# A nanobody against the lipoprotein LolB

The starting design is a 119-residue nanobody modelled against the β-strands of LolB, an outer-membrane lipoprotein from Betaproteobacteria. All structures and binding effects described here come from computation rather than measurement.

Target sequence: MAEVATKCCARARHAASALALLIAACASLPPVTGTRSYEGRFSLFVSAVDRHETATGRFELTVDGPKMTLDLSTPLGTTVARVQSGPAGARLTVPSSAGLRTEEGSDPETLSLRVLGWTLPASGLADWIEGRPSPGRPYRLDSDENGASGLEQDGWTIRFERRSADGSIGRIDMTRAQQGGAPAVSLRVVLDSQAGS

Starting nanobody: EVQLVESGGGVVQPGGSLRLSCAASGSVSDIIVSAWYRQAPGKQRELVALITANGTTDSADSVKGRFTISRVNAKDTVYLQMNSLRPEDTALYYCYMYDEEDEGTYSYWGQGTLVTVSS

Predicted starting complex, target first:
């Protein structure tokens, strides 16, 4: 009597564990809070010698002092990648068969190349999205009558496209040629417009 | 519907030059990348050169210094200048464009133009 009841409970725990793993494989990360945030859509093109890959979805960039979090997700909100960067280093969270897994490294570019197979332009993004170079590193800035139009920094070529209505940055194209075994990358972000702003 | 039309292929002697061109026959909106690929008989298709929306170019090591990708006129025409051609450059050359449109992104391929390098 008691032994049969014990085996039934054990089997129920195994079934629950298997279901939890399946649910975790499709999980999304909760939003991160910061002092500045930017959101919109992204379009990615990555090219190696014999093939290319493309992806589209939503991005969210959240900045809290020296810390930044970049979220890339499918149009349905499923996590593609979360990159977190700050003074202590970088973390990258990606899907795995057991749900989400997190990798750590010194900087987001090296970490993304190792984990994703391509370099994600995260270190400067919090400044670039505002149309300015990241401080303390070499750059070349091009400007026109409306503000920054182009920027080269950290091996990236960056172009800003401004909205005609108010001159705000509406689109950023970040591109990098193939270098030292790292594939060529084109990442476009299109910022959501603000009604009445 | 967008269609990519390549032209400029042909037969050329080693050391010669050709210029391939590719034009979109429909409305493209905001091209992210334009590229040339090639496929030789019995081989996998490979990237030859690409150009991004902001003018960044890249090319395969095997053609670097000999081939130059460029574009004109609101990014709807892409060229591949091929100099110092070699027999191993013989292939079917395909135009590719990755375009951002209101509904999403789309990849377009041409039908290909044949380049034969032979004496």
């Amino acid at each position: 009597m008691a032994e049969v009841a014990t085996k039934c409970c054990a089997r129920a725990r195994h079934a629950a564990s298997a279901l939890a793993l399946l649910i975790a494989a499709c999980a999304s990360l909760p939003p991160v809070t910061g002092t500045r945030s930017y959101e919109g859509r992204f379009s990615l093109f990555v090219s190696a010698v014999d093939r290319h890959e493309t992806a589209t979805g939503r991005f969210e960039l959240t900045v809290d002092g020296p810390k930044m979090t970049l979220d890339l997700s499918t149009p349905l909100g499923t996590t593609v990648a979360r990159v977190q960067s700050g003074p202590a280093g970088a973390r990258l969270t990606v899907p795995s068969s057991a749900g989400l897994r997190t990798e750590e490294g010194s900087d987001p570019e090296t970490l993304s190349l190792r984990v994703l197979g391509w370099t994600l332009p995260a270190s400067g993004l919090a400044d670039w999205i505002e149309g300015r170079p990241s401080p303390g590193r070499p750059y070349r800035l091009d400007s026109d009558e409306n503000g920054a139009s182009g920027l080269e920094q950290d091996g990236w070529t960056i172009r800003f496209e401004r909205r005609s209505a108010d001159g705000s940055i509406g689109r950023i194209d970040m591109t990098r040629a193939q270098q030292g075994g790292a594939p060529a990358v084109s990442l476009r972000v299109v910022l959501d417009s603000q009604a009445g702003s | 519907e967008v269609q990519l039309v390549e032209s400029g292929g042909g037969v050329v002697q080693p050391g010669g030059s050709l210029r391939l061109s590719c034009a979109a026959s429909g409305s493209v909106s905001d091209i992210i990348v334009s590229a040339w690929y090639r496929q030789a008989p019995g081989k996998q298709r490979e990237l030859v050169a690409l150009i991004t929306a902001n003018g960044t170019t890249d090319s395969a090591d095997s053609v670097k210094g000999r081939f130059t990708i460029s574009r004109v006129n609101a990014k709807d025409t892409v060229y591949l200048q091929m100099n110092s051609l070699r027999p191993e450059d013989t292939a079917l050359y395909y135009c590719y464009m990755y375009d951002e449109e209101d509904e999403g992104t789309y990849s377009y391929w041409g039908q290909g133009t044949l380049v034969t390098v032979s004496s």

Residues are numbered sequentially along each chain, not by an antibody scheme. The nanobody's CDR1 loop lies against target Arg171 and Arg188, while CDR2 gathers around target Thr175. CDR3 sets aromatic rings on target Phe45 and His52 and a glutamate beside target Arg41 and Arg188. Framework residues Tyr37 and Trp109 of the binder also meet that histidine.

Each variant makes one replacement in the baseline, the best design so far, and is compared with it.

## CDR2 and CDR3 on the target's strands

The first variant changes asparagine 54 to phenylalanine. In CDR2, the asparagine hydrogen-bonds to the backbone of target Thr157 and Asp173 and to Thr175, and packs against Arg159 and Thr175. The replacement is expected to hurt badly, and no reliable binding pose emerges. A bulky ring cannot reproduce the amide's hydrogen bonds, which probably anchor this loop.

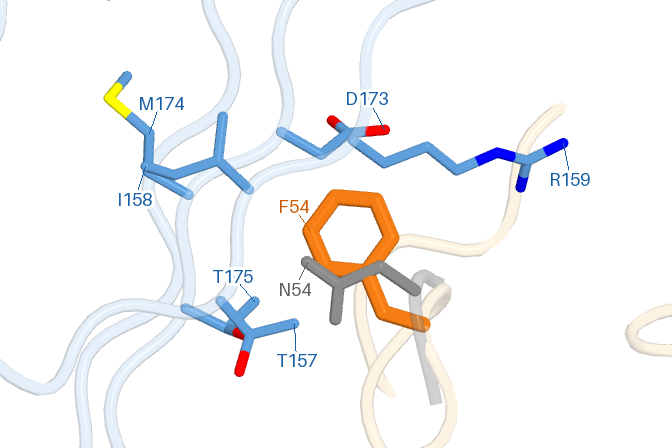
Asparagine 54 to phenylalanine near target Thr157, Arg159, Asp173 and Thr175, with the old side chain gray, the new one orange and target residues blue. Throughout, dashed lines are the polar contacts of just the one model drawn; only those that persist from model to model count as bonds in the text.

In CDR3, glutamate 100 to leucine replaces a residue that forms salt bridges with target Arg41 and Arg188 and a hydrogen bond with Ser43. This is expected to hurt severely. The complex cannot be modelled with confidence, plausibly because a hydrocarbon side chain leaves the arginines without their negative partner.

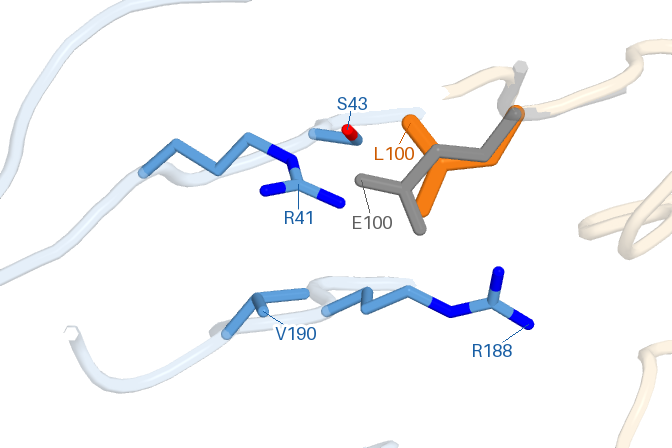
Glutamate 100 to leucine, laid onto the earlier design's pose, with target Arg41, Ser43 and Arg188.

Tyrosine 96 to leucine alters a CDR3 residue that rests on target Phe45 and His52 and hydrogen-bonds to the histidine. It is expected to hurt a great deal, and the binder's placement becomes uncertain. Leucine is hydrophobic but has neither a flat ring nor a hydroxyl, and this variant alone cannot say which loss matters.

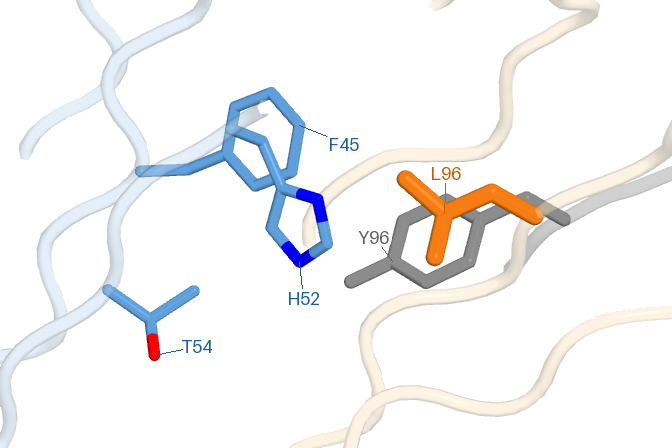
Tyrosine 96 to leucine beside target Phe45, His52 and Thr54.

Asparagine 54 to lysine returns to the amide that bonds with target Thr157, Asp173 and Thr175. The replacement is expected to hurt heavily, with no dependable pose. Lysine can donate hydrogen bonds, but it is long and brings positive charge near target Arg159. Taken with phenylalanine, it suggests that the site needs a compact polar group.

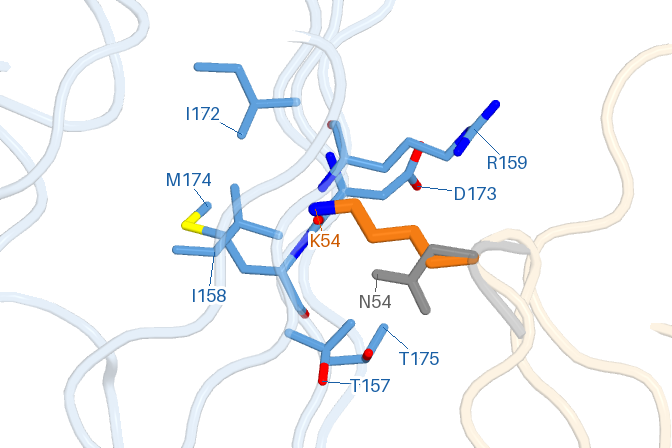
Asparagine 54 to lysine, laid onto the earlier design's pose, among target Thr157, Arg159, Asp173 and Thr175.

## Target Thr175 and the aromatic patch

Threonine 52 to serine removes a methyl group from a CDR2 residue packed against target Thr175. This is expected to help, and the variant becomes the baseline. Serine keeps that packing. Elsewhere, binder Tyr98 gains a hydrogen bond to the backbone of target Leu44, while binder Thr56 loses its packing on target Ala177. The smaller side chain may let the nanobody settle a little differently.

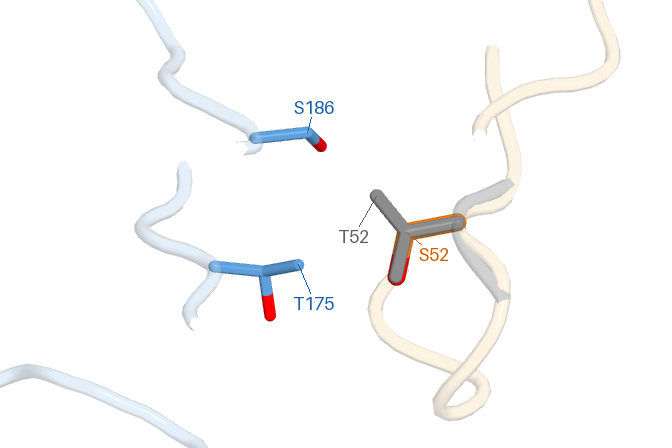
Threonine 52 to serine next to target Thr175 and Ser186.

Tyrosine 96 to phenylalanine takes the hydroxyl off the ring that meets target Phe45 and His52. The change is expected to make little difference, so the baseline keeps tyrosine. Phenylalanine packs on both target residues but loses the hydrogen bond to His52. Set beside the leucine result, this points to the aromatic ring as the important feature.

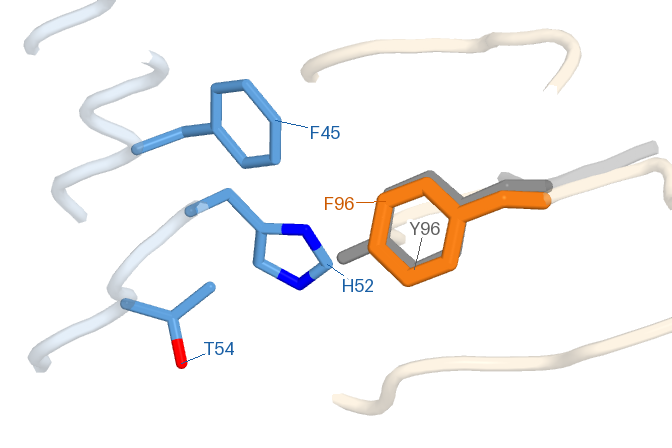
Tyrosine 96 to phenylalanine with target Phe45, His52 and Thr54.

Serine 52 to arginine puts a long, charged side chain where serine touches target Thr175. It is expected to hurt greatly. Arginine still packs there and even adds hydrogen bonds to target Ser186 and the backbone of Arg176, although binder Asp58 stops packing on target Gln178. These contacts do not explain so large a penalty. Crowding or an unpaired charge may be responsible, and crowding would fit the advantage of serine over threonine.

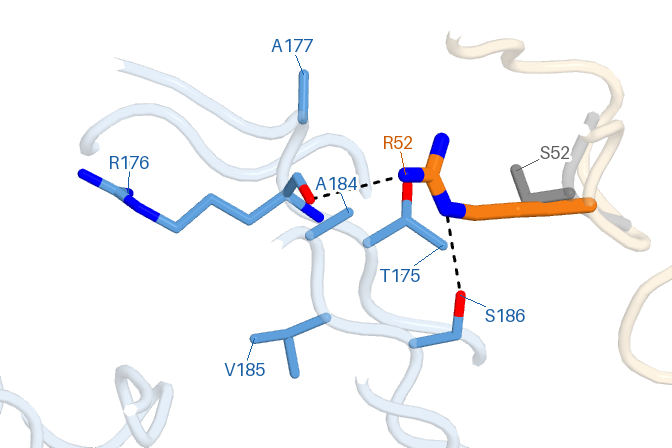
Serine 52 to arginine near target Thr175, Arg176 and Ser186.

## Around target Phe45 and Arg188

Tyrosine 98 to glutamine replaces a CDR3 ring that packs on target Phe45 and Thr54 and hydrogen-bonds to the backbone of Leu44. This variant is expected to hurt substantially, and it yields no trustworthy pose. Glutamine can form hydrogen bonds, but probably cannot cover the surface that the ring occupies.

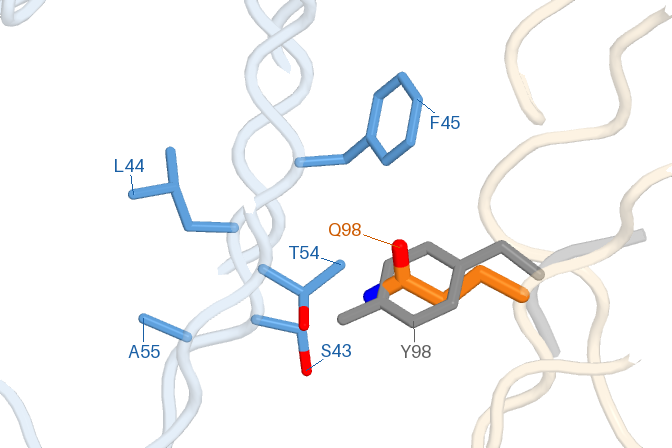
Tyrosine 98 to glutamine beside target Leu44, Phe45 and Thr54.

Glutamate 100 to valine again changes the partner of target Arg41, Arg188 and Ser43. It is expected to hurt sharply. Valine only grazes Ser43 and Arg188, and the salt bridges disappear. So do the hydrogen bonds from binder Ile31 to target Arg188 and from binder Tyr98 to target Leu44. Both hydrophobic replacements thus suggest that this basic patch favors an acidic side chain.

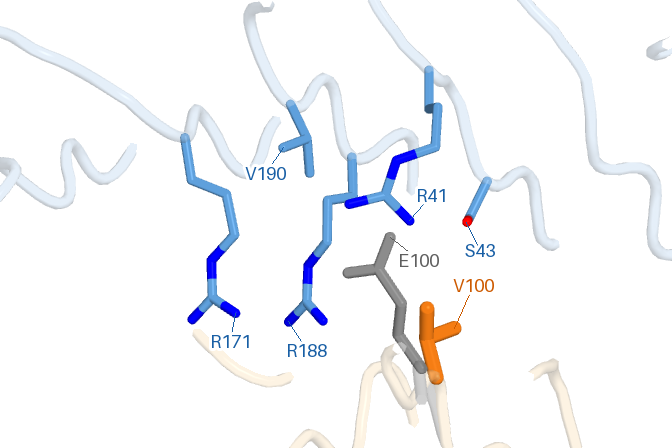
Glutamate 100 to valine with target Arg41, Ser43 and Arg188.

In CDR1, isoleucine 32 to threonine changes a residue that packs against target Arg188. The replacement is expected to hurt markedly, leaving the binding arrangement unresolved. Arginine has a hydrocarbon stem as well as a charged tip, and the smaller, more polar threonine may be a poorer neighbor for it.

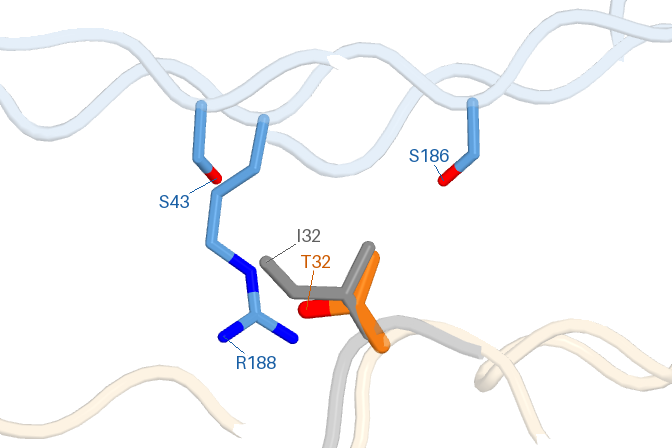
Isoleucine 32 to threonine near target Ser43, Ser186 and Arg188.

## CDR1 and the flank of CDR2

Threonine 57 to isoleucine affects a CDR2 residue that only brushes target Ala177. This is expected to help, and it joins Ser52 in the baseline. Isoleucine makes just as little contact, but neighboring binder Thr56 recovers its packing on target Ala177. The benefit is therefore likely to be indirect, perhaps through the shape of the loop.

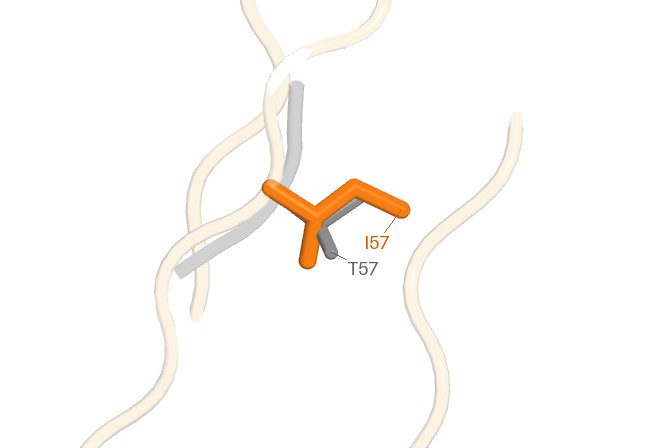
Threonine 57 to isoleucine, with no target residue close enough to be drawn.

Isoleucine 31 to proline changes a CDR1 residue whose backbone hydrogen-bonds to target Arg188. It too is expected to help, and is carried forward with Ser52 and Ile57. Proline loses that bond and hardly meets the arginine, and binder Glu100 loses its hydrogen bond to target Ser43. Binder Asp30 gains a salt bridge with target Arg159, though it also comes near the negative target Asp173, and binder Lys75 approaches the positive Arg159. With such mixed changes, the contacts give no clear explanation. Proline restricts the backbone and may hold CDR1 in a suitable shape.

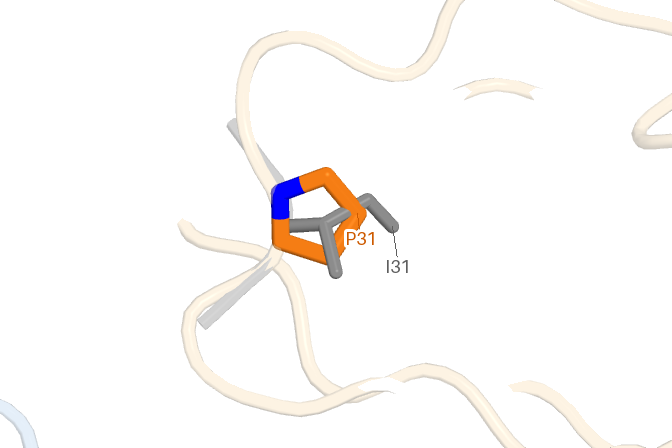
Isoleucine 31 to proline, with no target residue near enough to be shown.

Aspartate 30 to asparagine neutralizes a CDR1 residue that forms salt bridges with target Arg159 and Arg171, packs on Arg171 and lies near the acidic Glu161 and Asp173. Its backbone also hydrogen-bonds to target Arg188. The replacement is expected to be about neutral, and aspartate stays. Asparagine retains only the backbone bond. Binder Ala53 loses a backbone hydrogen bond to target Arg159, and binder Lys75 no longer lies close to that arginine. Lost attraction and relieved repulsion may roughly cancel.

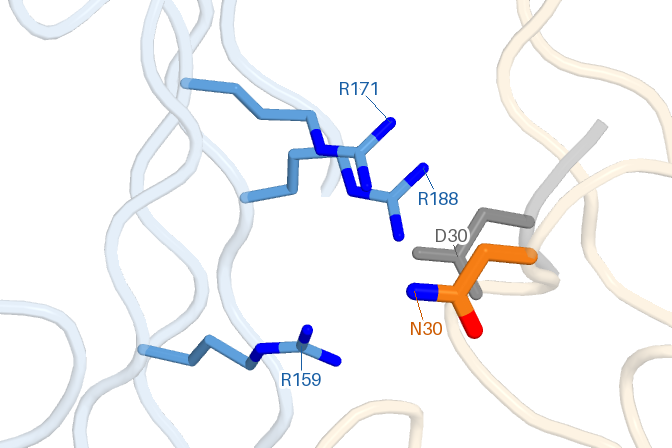
Aspartate 30 to asparagine beside target Arg159, Arg171 and Arg188.

Aspartate 30 to glycine removes the side chain that meets target Arg159 and Arg171 altogether. This is expected to hurt badly, and no convincing pose is found. Since asparagine is tolerated, loss of charge is unlikely to be the whole cause. Glycine may loosen the loop and unsettle its backbone bond to target Arg188.

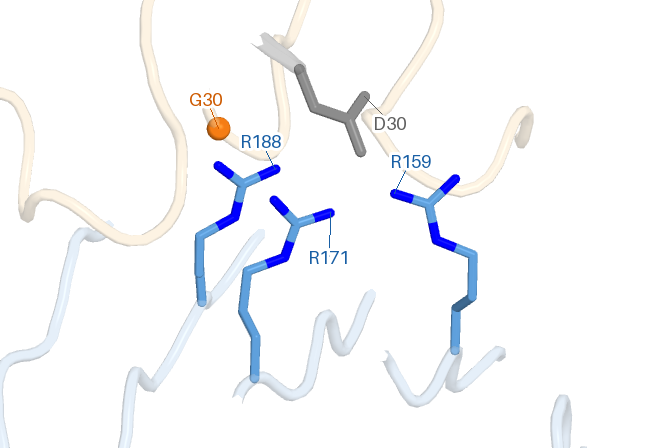
Aspartate 30 to glycine, laid onto the earlier design's pose, with target Arg159, Arg171 and Arg188.

Threonine 56 to valine swaps a hydroxyl for a methyl group in a CDR2 residue that hydrogen-bonds to target Thr175 and packs on Ala177. It is expected neither to help nor to hurt appreciably, so threonine remains. Valine gives up the hydrogen bond but packs on target Thr157, Thr175 and Ala177, while binder Asp30 stops packing on target Arg171. The similar shape and broader packing probably offset the losses.

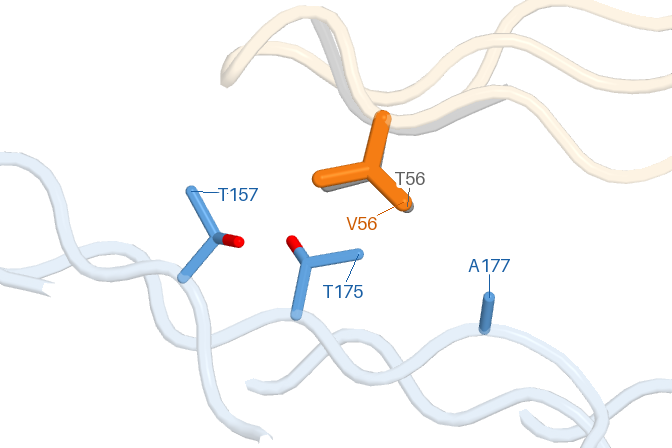
Threonine 56 to valine among target Thr157, Thr175 and Ala177.

## What the LolB surface favors

The best design overall combines threonine 52 to serine, threonine 57 to isoleucine and isoleucine 31 to proline. Its interface is modelled with confidence, and it is predicted to bind far better than the starting nanobody.

Final nanobody: EVQLVESGGGVVQPGGSLRLSCAASGSVSDPIVSAWYRQAPGKQRELVALISANGTIDSADSVKGRFTISRVNAKDTVYLQMNSLRPEDTALYYCYMYDEEDEGTYSYWGQGTLVTVSS

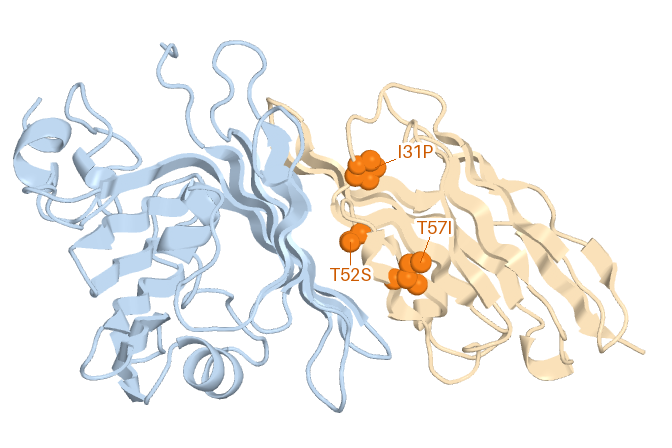
The whole final complex, with the target pale blue, the binder pale orange and the side chains that differ from the start as orange spheres.

The predictions favor keeping the binder residues that appear to carry the interface. These are aromatic rings at 96 and 98 over target Phe45, glutamate at 100 for target Arg41 and Arg188, hydrophobic isoleucine at 32 against Arg188, and asparagine at 54 for the target's backbone and Thr175. Around them, the preferred choices are a small serine at binder position 52, proline at 31 and isoleucine at 57, the latter pair making little direct contact.

Some positions allow a choice: tyrosine or phenylalanine at 96, aspartate or asparagine at 30, and threonine or valine at 56. The predictions argue against long or bulky side chains at 52 and 54, loss of either aromatic ring, a hydrophobic residue at 100, threonine at 32 and glycine at 30.